The binder, an antibody Fv, covered a surface of the zinc ribbon domain-containing protein from Persephonella where a helical stretch lay beside a loop rich in proline and lysine.

Target sequence: MFIIRCSNCGFEITDEKQVRLYGGVDLAVKVVSIPGSPVEKRRQISNLFNQHKVPCPKCKKTDIWTWL

Starting design: VH: QVQLVQSGAEVKKPGASVKVSCKASGYTFTSSLINWVRQAPGQGLEWMGDIDPNSGNTQYDKKFQGRVTMTRDTSISTAYMELSRLRSDDTAVYYCARENPNYPEEDNENVWGQGTTVTVSS VL: DIQMTQSPSFLSASVGDRVTITCRASQGIITYLAWYQQKPEKAPKRLIYAADYLDSGVPSRFSGSGSGTEFTLTISSLQPEDFATYYCQQSRSYPYTFGQGTKLEIK

A model of the two together, with the target as the first chain:
């Protein structure tokens, strides 16, 4: 099960390790501060990735993260 | 074992072109980007561009736009970098290097070719 | 383009010393920063990716830290084989620029 994915190429972020790896430590700290499991807060994680202009590792585009 | 093996050293005159090959083995060639990086004698590393071997899509540093062409042949797992209208300041060691976007889950070695020395002498 | 500035450009230290090399980006790069070691007449070798993830097979005396614009590479106890030039590289935005390098000499 994925947490968020790239709407352009389908690259998936599937766990908290990947949230930290691709989103960076500052973003990961914000995510930990939100109550709930990563799956329960997928919408907030998606919004943070887009707000912070985190590029998709595969296609390099920004503003493409979705929780759906 | 992941390995990148480059073509041999080249000596060129100004105005000529050079094409360096980079043969990959030990992994799925289309799963990783190939970067091209050069290093002039006594100088630092300079990123030139990359290619996605699956699509053939490229990105070049503007410094080389119009003079560099990066290609690949997936049937022989080989990437190429061609630099045209050579100048003496293009004298450098040229490297290819593997980048895998799916790290850290696999043994994602950042693997470099051994380098290809290109000497441009007037 | 994002410019990467390393400091110091040259560093001389003794075996056993703790060594810190810094890298500053001209714009925020999140943690999209790698550290490379290059020995004379050899290809570079990546030590650290994503600012603080150690590559496989790299000795644990190497570590990285930082986010945004300021990053460090630390060698906790310098060994003779650590004599090399060290480069940072950002991969946040094309072109993926390198720092100018830090040459580490062992006394």
């Amino acid at each position: 099960m994925f947490i968020i994915r790239c709407s352009n190429c389908g690259f998936e972020i599937t766990d908290e390790k990947q949230v930290r790896l691709y989103g960076g430590v500052d973003l990961a700290v914000k995510v930990v501060s939100i109550p709930g499991s990563p799956v329960e807060k997928r919408r907030q994680i998606s919004n943070l990735f887009n707000q912070h202009k985190v590029p998709c590792p595969k296609c390099k585009k920004t503003d493409i993260w979705t929780w759906l | 074992q992941v390995q990148l093996v480059q073509s041999g050293a080249e000596v060129k005159k100004p105005g000529a072109s050079v094409k360096v090959s980079c043969k990959a083995s030990g992994y799925t060639f289309t799963s990783s980007l190939i970067n091209w990086v050069r290093q002039a004698p006594g100088q630092g590393l300079e990123w030139m561009g990359d290619i996605d071997p699956n699509s053939g899509n490229t990105q070049y540093d503007k410094k080389f736009q119009g003079r560099v062409t990066m290609t690949r042949d997936t049937s022989i797992s080989t990437a190429y970098m061609e630099l045209s209208r050579l100048r003496s300041d293009d004298t450098a060691v040229y490297y290819c290097a593997r980048e895998n976007p799916n790290y850290p889950e696999e043994d994602n070695e950042n693997v470099w070719g051994q380098g290809t020395t290109v000497t441009v002498s007037s | 383009d994002i410019q990467m500035t390393q400091s110091p450009s040259f560093l001389s230290a003794s075996v056993g010393d703790r060594v810190t090399i810094t890298c500053r980006a001209s714009q925020g790069i999140i943690t999209y920063l790698a550290w490379y070691q290059q020995k004379p007449e050899k290809a570079p070798k990546r030590l650290i990716y994503a600012a603080d993830y150690l590559d496989s097979g790299v000795p644990s005396r190497f570590s990285g830290s930082g986010s945004g614009t300021e990053f460090t590479l630390t060698i906790s106890s310098l060994q003779p084989e650590d004599f090399a030039t060290y480069y940072c590289q950002q991969s946040r935005s094309y072109p993926y620029t390198f720092g100018q390098g830090t040459k580490l000499e062992i006394k």

All structures and effects described here came from computation, and none was measured experimentally. Numbering is sequential along each chain. Binder residues are marked heavy or light, and unmarked residues belong to the target. Each round was built on and compared with the current lead, initially the starting design.

## Round 1: light Y32I

Light Y32I, in CDR-L1, was predicted to bind far more weakly. The tyrosine had packed against Y22 and P55 and hydrogen-bonded to the Y22 backbone. The variant could not be placed reliably, plausibly because isoleucine offers neither a ring nor a side-chain hydrogen bond.

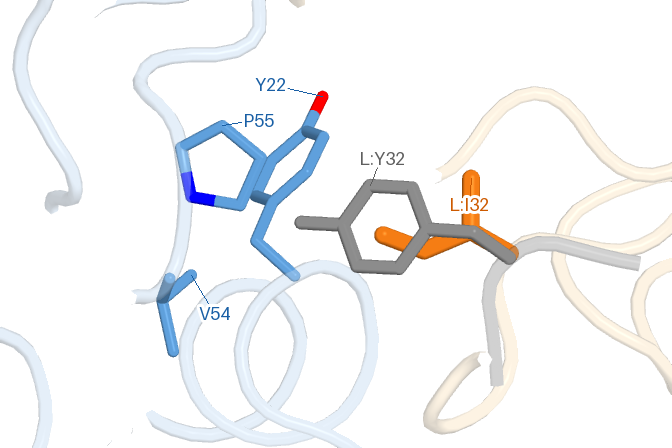
Light Y32I beside Y22, V54 and P55, with the old side chain in gray, the new one in orange and target residues in blue. Only one of the repeated predictions is pictured each time, with dashes for its possible hydrogen bonds; the text counts only contacts that most of the models share.

## Round 2: light T31V

The neighboring swap, light T31V, was expected to give a much weaker binder. Threonine had rested against G24, whereas the variant had no dependable binding geometry. Valine is similar in size but lacks the hydroxyl, suggesting that polarity mattered here.

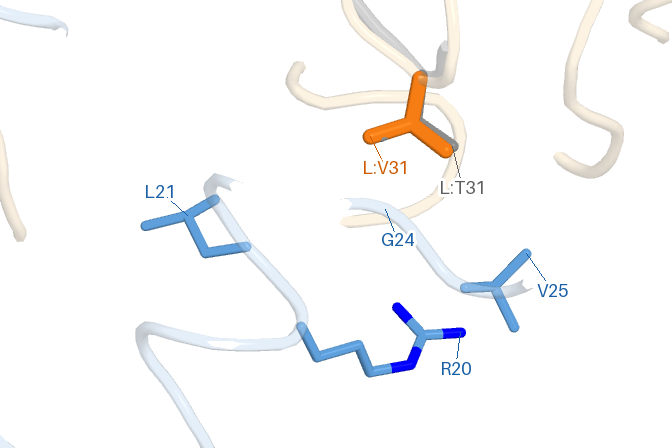
Light T31V laid onto the earlier design's pose, with R20, L21, G24 and V25.

## Round 3: light I30Y

With light I30Y, predicted binding was far weaker. This CDR-L1 isoleucine had made a hydrophobic contact with V54. Tyrosine may have been too bulky, although the modelled complex was too uncertain to show this.

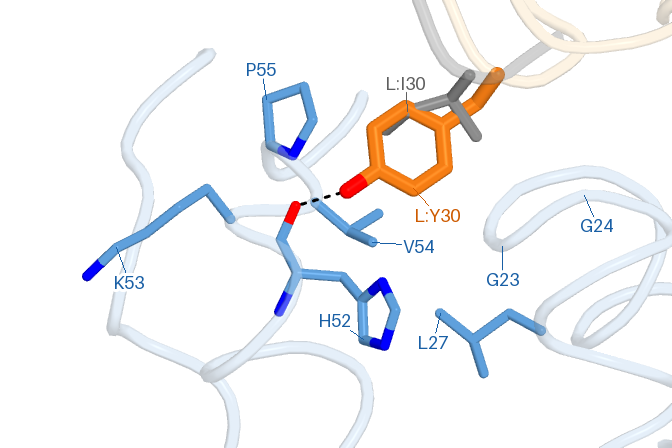
Light I30Y among G23, G24, L27 and H52 through P55.

## Round 4: light D52P

Light D52P, in CDR-L2, was predicted to bind much more weakly. Aspartate had formed a salt bridge with R20. Proline removes the charge and constrains the backbone, and either change could explain why no convincing arrangement emerged.

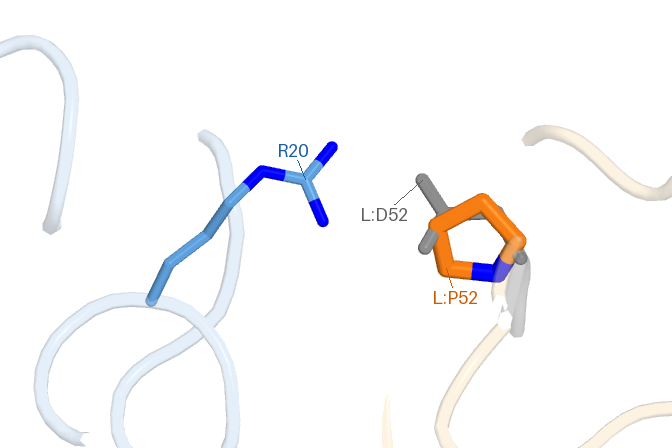
Light D52P and R20, with the variant laid onto the earlier design's pose.

## Round 5: light T31I

The light T31I variant was expected to be a far weaker binder, and its placement was unresolved. As with valine, a branched hydrocarbon replaced the threonine next to G24, reinforcing the inference that this site suited a polar group.

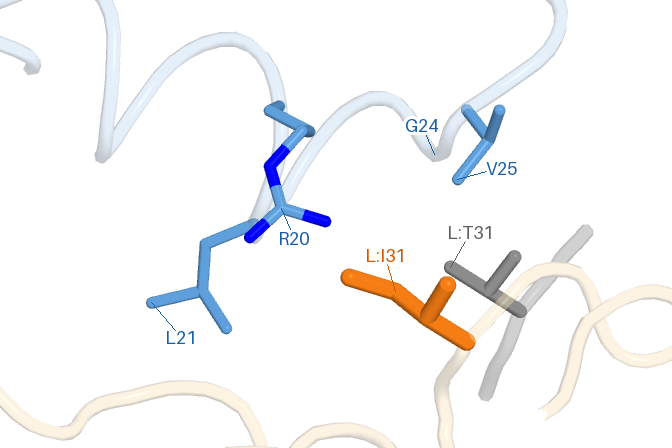
Light T31I with R20, L21, G24 and V25.

## Round 6: light Y96T

In CDR-L3, light Y96T greatly weakened predicted binding. The tyrosine had only grazed K60, and the variant lacked a trustworthy pose, so the contacts did not explain so large a loss.

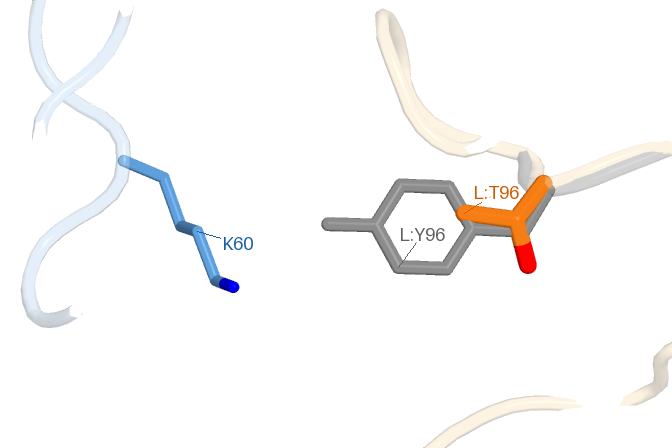
Light Y96T near K60, superimposed on the earlier design's pose.

## Round 7: light R92W

Light R92W, also in CDR-L3, was predicted to bind far more weakly. Arginine had lain against P55 and hydrogen-bonded to the K53 backbone. The variant's contacts were uncertain, but a rigid indole probably could not reproduce arginine's flexible reach.

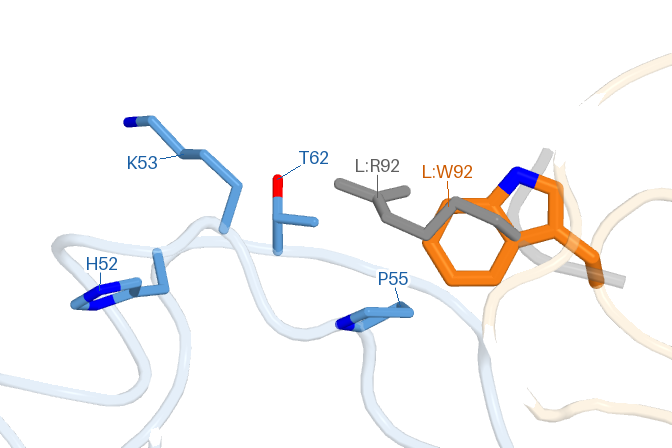
Light R92W with H52, K53, P55 and T62.

## Round 8: light Y49L

The framework swap light Y49L was expected to yield a much weaker binder. No reliable complex emerged, and the tyrosine's marginal contact with L21 offered little explanation.

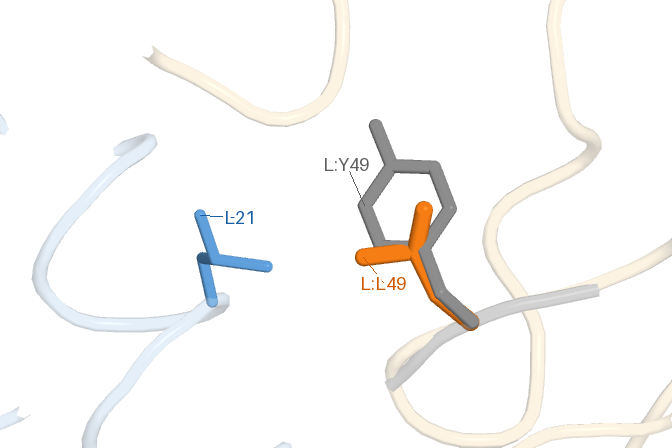
Light Y49L near L21, superimposed on the earlier design's pose.

## Round 9: light T31H/Y49I

Together, light T31H/Y49I made predicted binding far weaker. The original residues had met G24 and brushed L21, respectively, while their replacements could not be located with confidence. Both positions had been sensitive alone, so neither swap could be singled out.

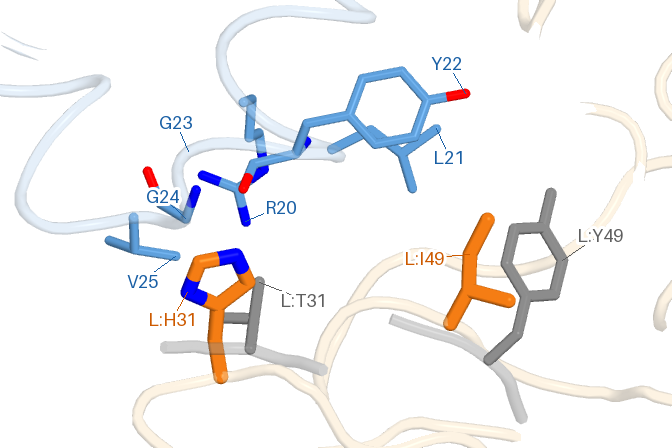
Light T31H/Y49I alongside R20 through V25.

## Round 10: light A50G

Light A50G, in CDR-L2, was predicted to bind much more weakly, with no settled pose. Alanine's faint contact with L21 did not account for this, although glycine may have loosened the loop. The starting design remained the current lead.

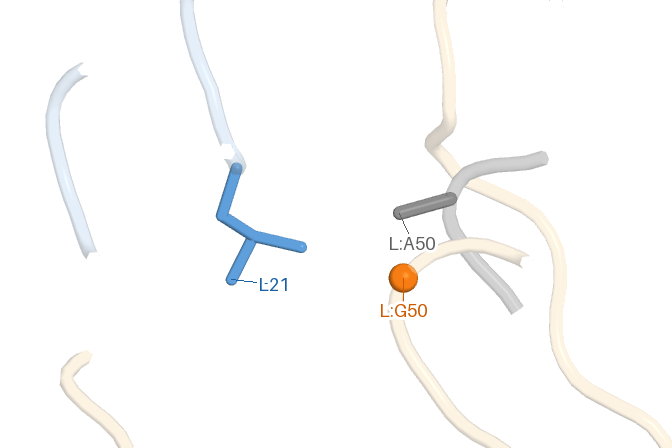
Light A50G next to L21.

## Round 11: heavy L33R/light T31N

The heavy L33R/light T31N variant was predicted to bind more tightly and became the current lead. Light N31 kept the contact with G24 and added a hydrogen bond to the L21 backbone, consistent with a preference for a small polar residue. In CDR-H1, heavy L33 had skimmed K60, and heavy R33 only skimmed K58 and K60.

Elsewhere, heavy E99 gained a salt bridge with K60, and light R92 gained packing against K53. Both swaps were carried forward, though neither had been tested alone and the credit could not be divided.

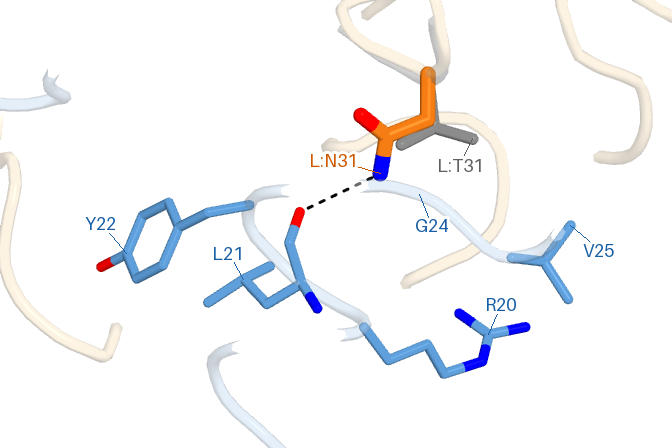
Light T31N with R20, L21, Y22, G24 and V25.

## Round 12: light I30Y

Repeated on the current lead, light I30Y was again expected to be a far weaker binder. Isoleucine had still contacted V54, and the tyrosine variant again lacked a credible placement. The same result in both backgrounds suggested a local preference for a compact aliphatic side chain.

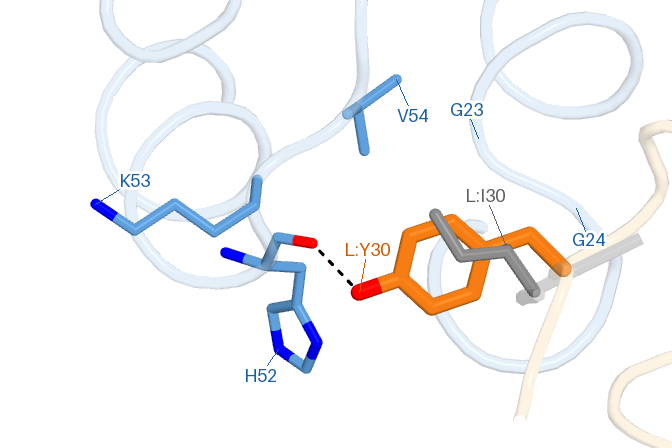
Light I30Y with G23, G24, H52, K53 and V54.

## Round 13: heavy P101W

Heavy P101W, in CDR-H3, was expected to give a stronger binder and joined the current lead. Proline had packed against P57 and K58. Tryptophan instead lay against L21 and Y22, while its backbone kept the hydrogen bond to Y22. Covering these hydrophobic helix residues with a broad ring apparently outweighed both the lost loop contacts and a new close approach between the positive charges of heavy R33 and the target's K60.

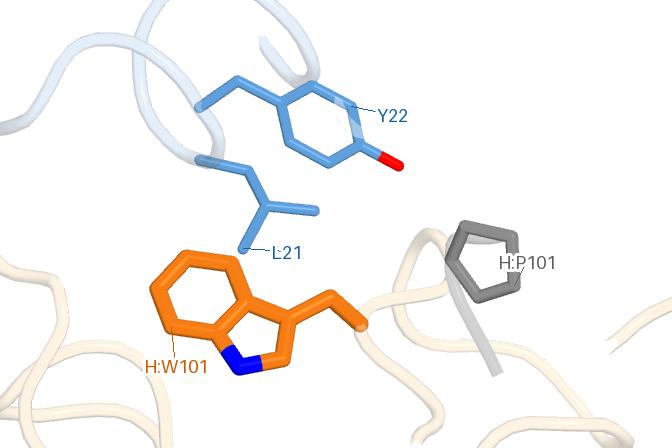
Heavy P101W with L21 and Y22, the old binder laid onto the new pose.

## Round 14: light Y32W

With light Y32W, the design was predicted to bind more tightly, and the swap was retained. Tryptophan preserved the hydrogen bond to the Y22 backbone and the packing against Y22 and P55, and also reached P57. Light Y96 gained a hydrogen bond to K60, and heavy R33 no longer crowded that lysine. The wider ring and the better environment around K60 may both have contributed.

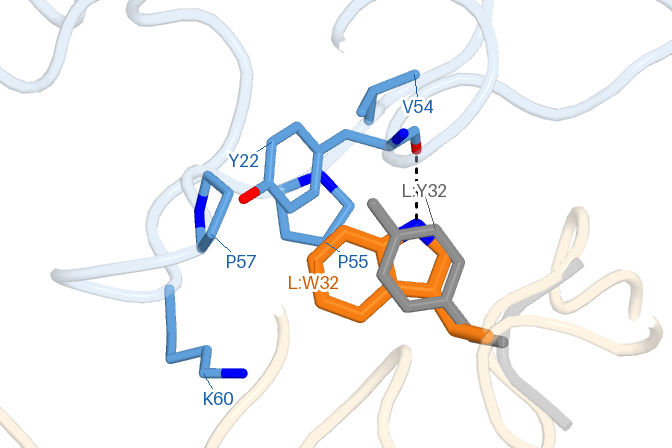
Light Y32W with Y22, V54, P55, P57 and K60.

## Round 15: light W32F

Light W32F was expected to be a much weaker binder and was discarded. Phenylalanine kept the P55 contact but lost the hydrogen bond and the packing against Y22 and P57. Light R92 also lost its packing against K53, and a hydrogen bond gained between light Y53 and the target's R20 evidently did not compensate. Taken with the isoleucine, tyrosine and tryptophan results, this suggested that the position needed both an aromatic ring and a hydrogen-bond donor.

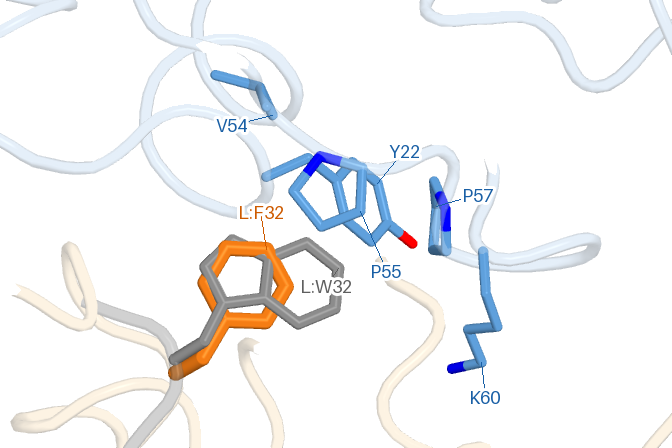
Light W32F with Y22, V54, P55, P57 and K60.

## The final design and its interface

The best design came from round 14 and carried heavy L33R/P101W and light T31N/Y32W. It was predicted to bind far more tightly than the starting design, through a confidently modelled interface.

Final design: VH: QVQLVQSGAEVKKPGASVKVSCKASGYTFTSSRINWVRQAPGQGLEWMGDIDPNSGNTQYDKKFQGRVTMTRDTSISTAYMELSRLRSDDTAVYYCARENWNYPEEDNENVWGQGTTVTVSS VL: DIQMTQSPSFLSASVGDRVTITCRASQGIINWLAWYQQKPEKAPKRLIYAADYLDSGVPSRFSGSGSGTEFTLTISSLQPEDFATYYCQQSRSYPYTFGQGTKLEIK

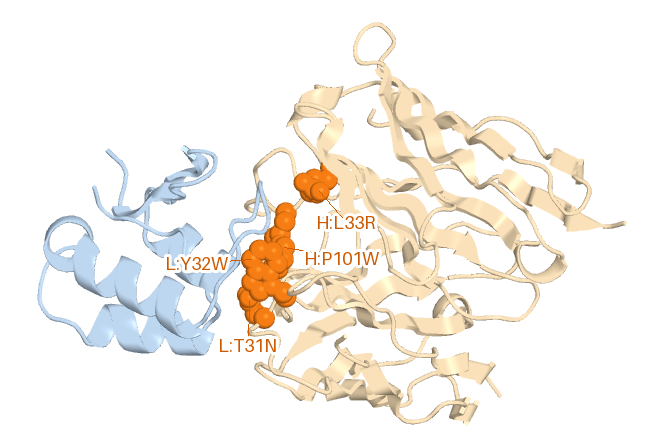
The whole final complex, with the target in pale blue, the binder in pale orange and side chains that differ from the start as orange spheres.

Along the target's helical stretch, the predictions favored aromatic packing combined with hydrogen bonds to the backbone. Light W32 bridged Y22 and the loop prolines, heavy W101 covered L21 and Y22, and the small polar light N31 sat against G24 and bonded to the L21 backbone. Heavy Y103, never varied, lay along K17, Q18 and L21 and bonded to D15 and the Q18 backbone. Light Y53, also unvaried, rested on R20 and L21.

Around this center, the predictions favored complementary charged or polar partners: light D52 for R20, light S67 for D26, and heavy E99 and light Y96 for K60, against which light Y94 also packed. The loop suited a compact hydrophobe at light 30 and a long, flexible donor at light 92.

The predictions disfavored side chains without a donor at light 32, branched hydrocarbons at light 31, tyrosine at light 30, proline at light 52 and tryptophan at light 92. They also argued against shrinking light Y49, light A50 or light Y96, even though these residues had initially made little contact with the target.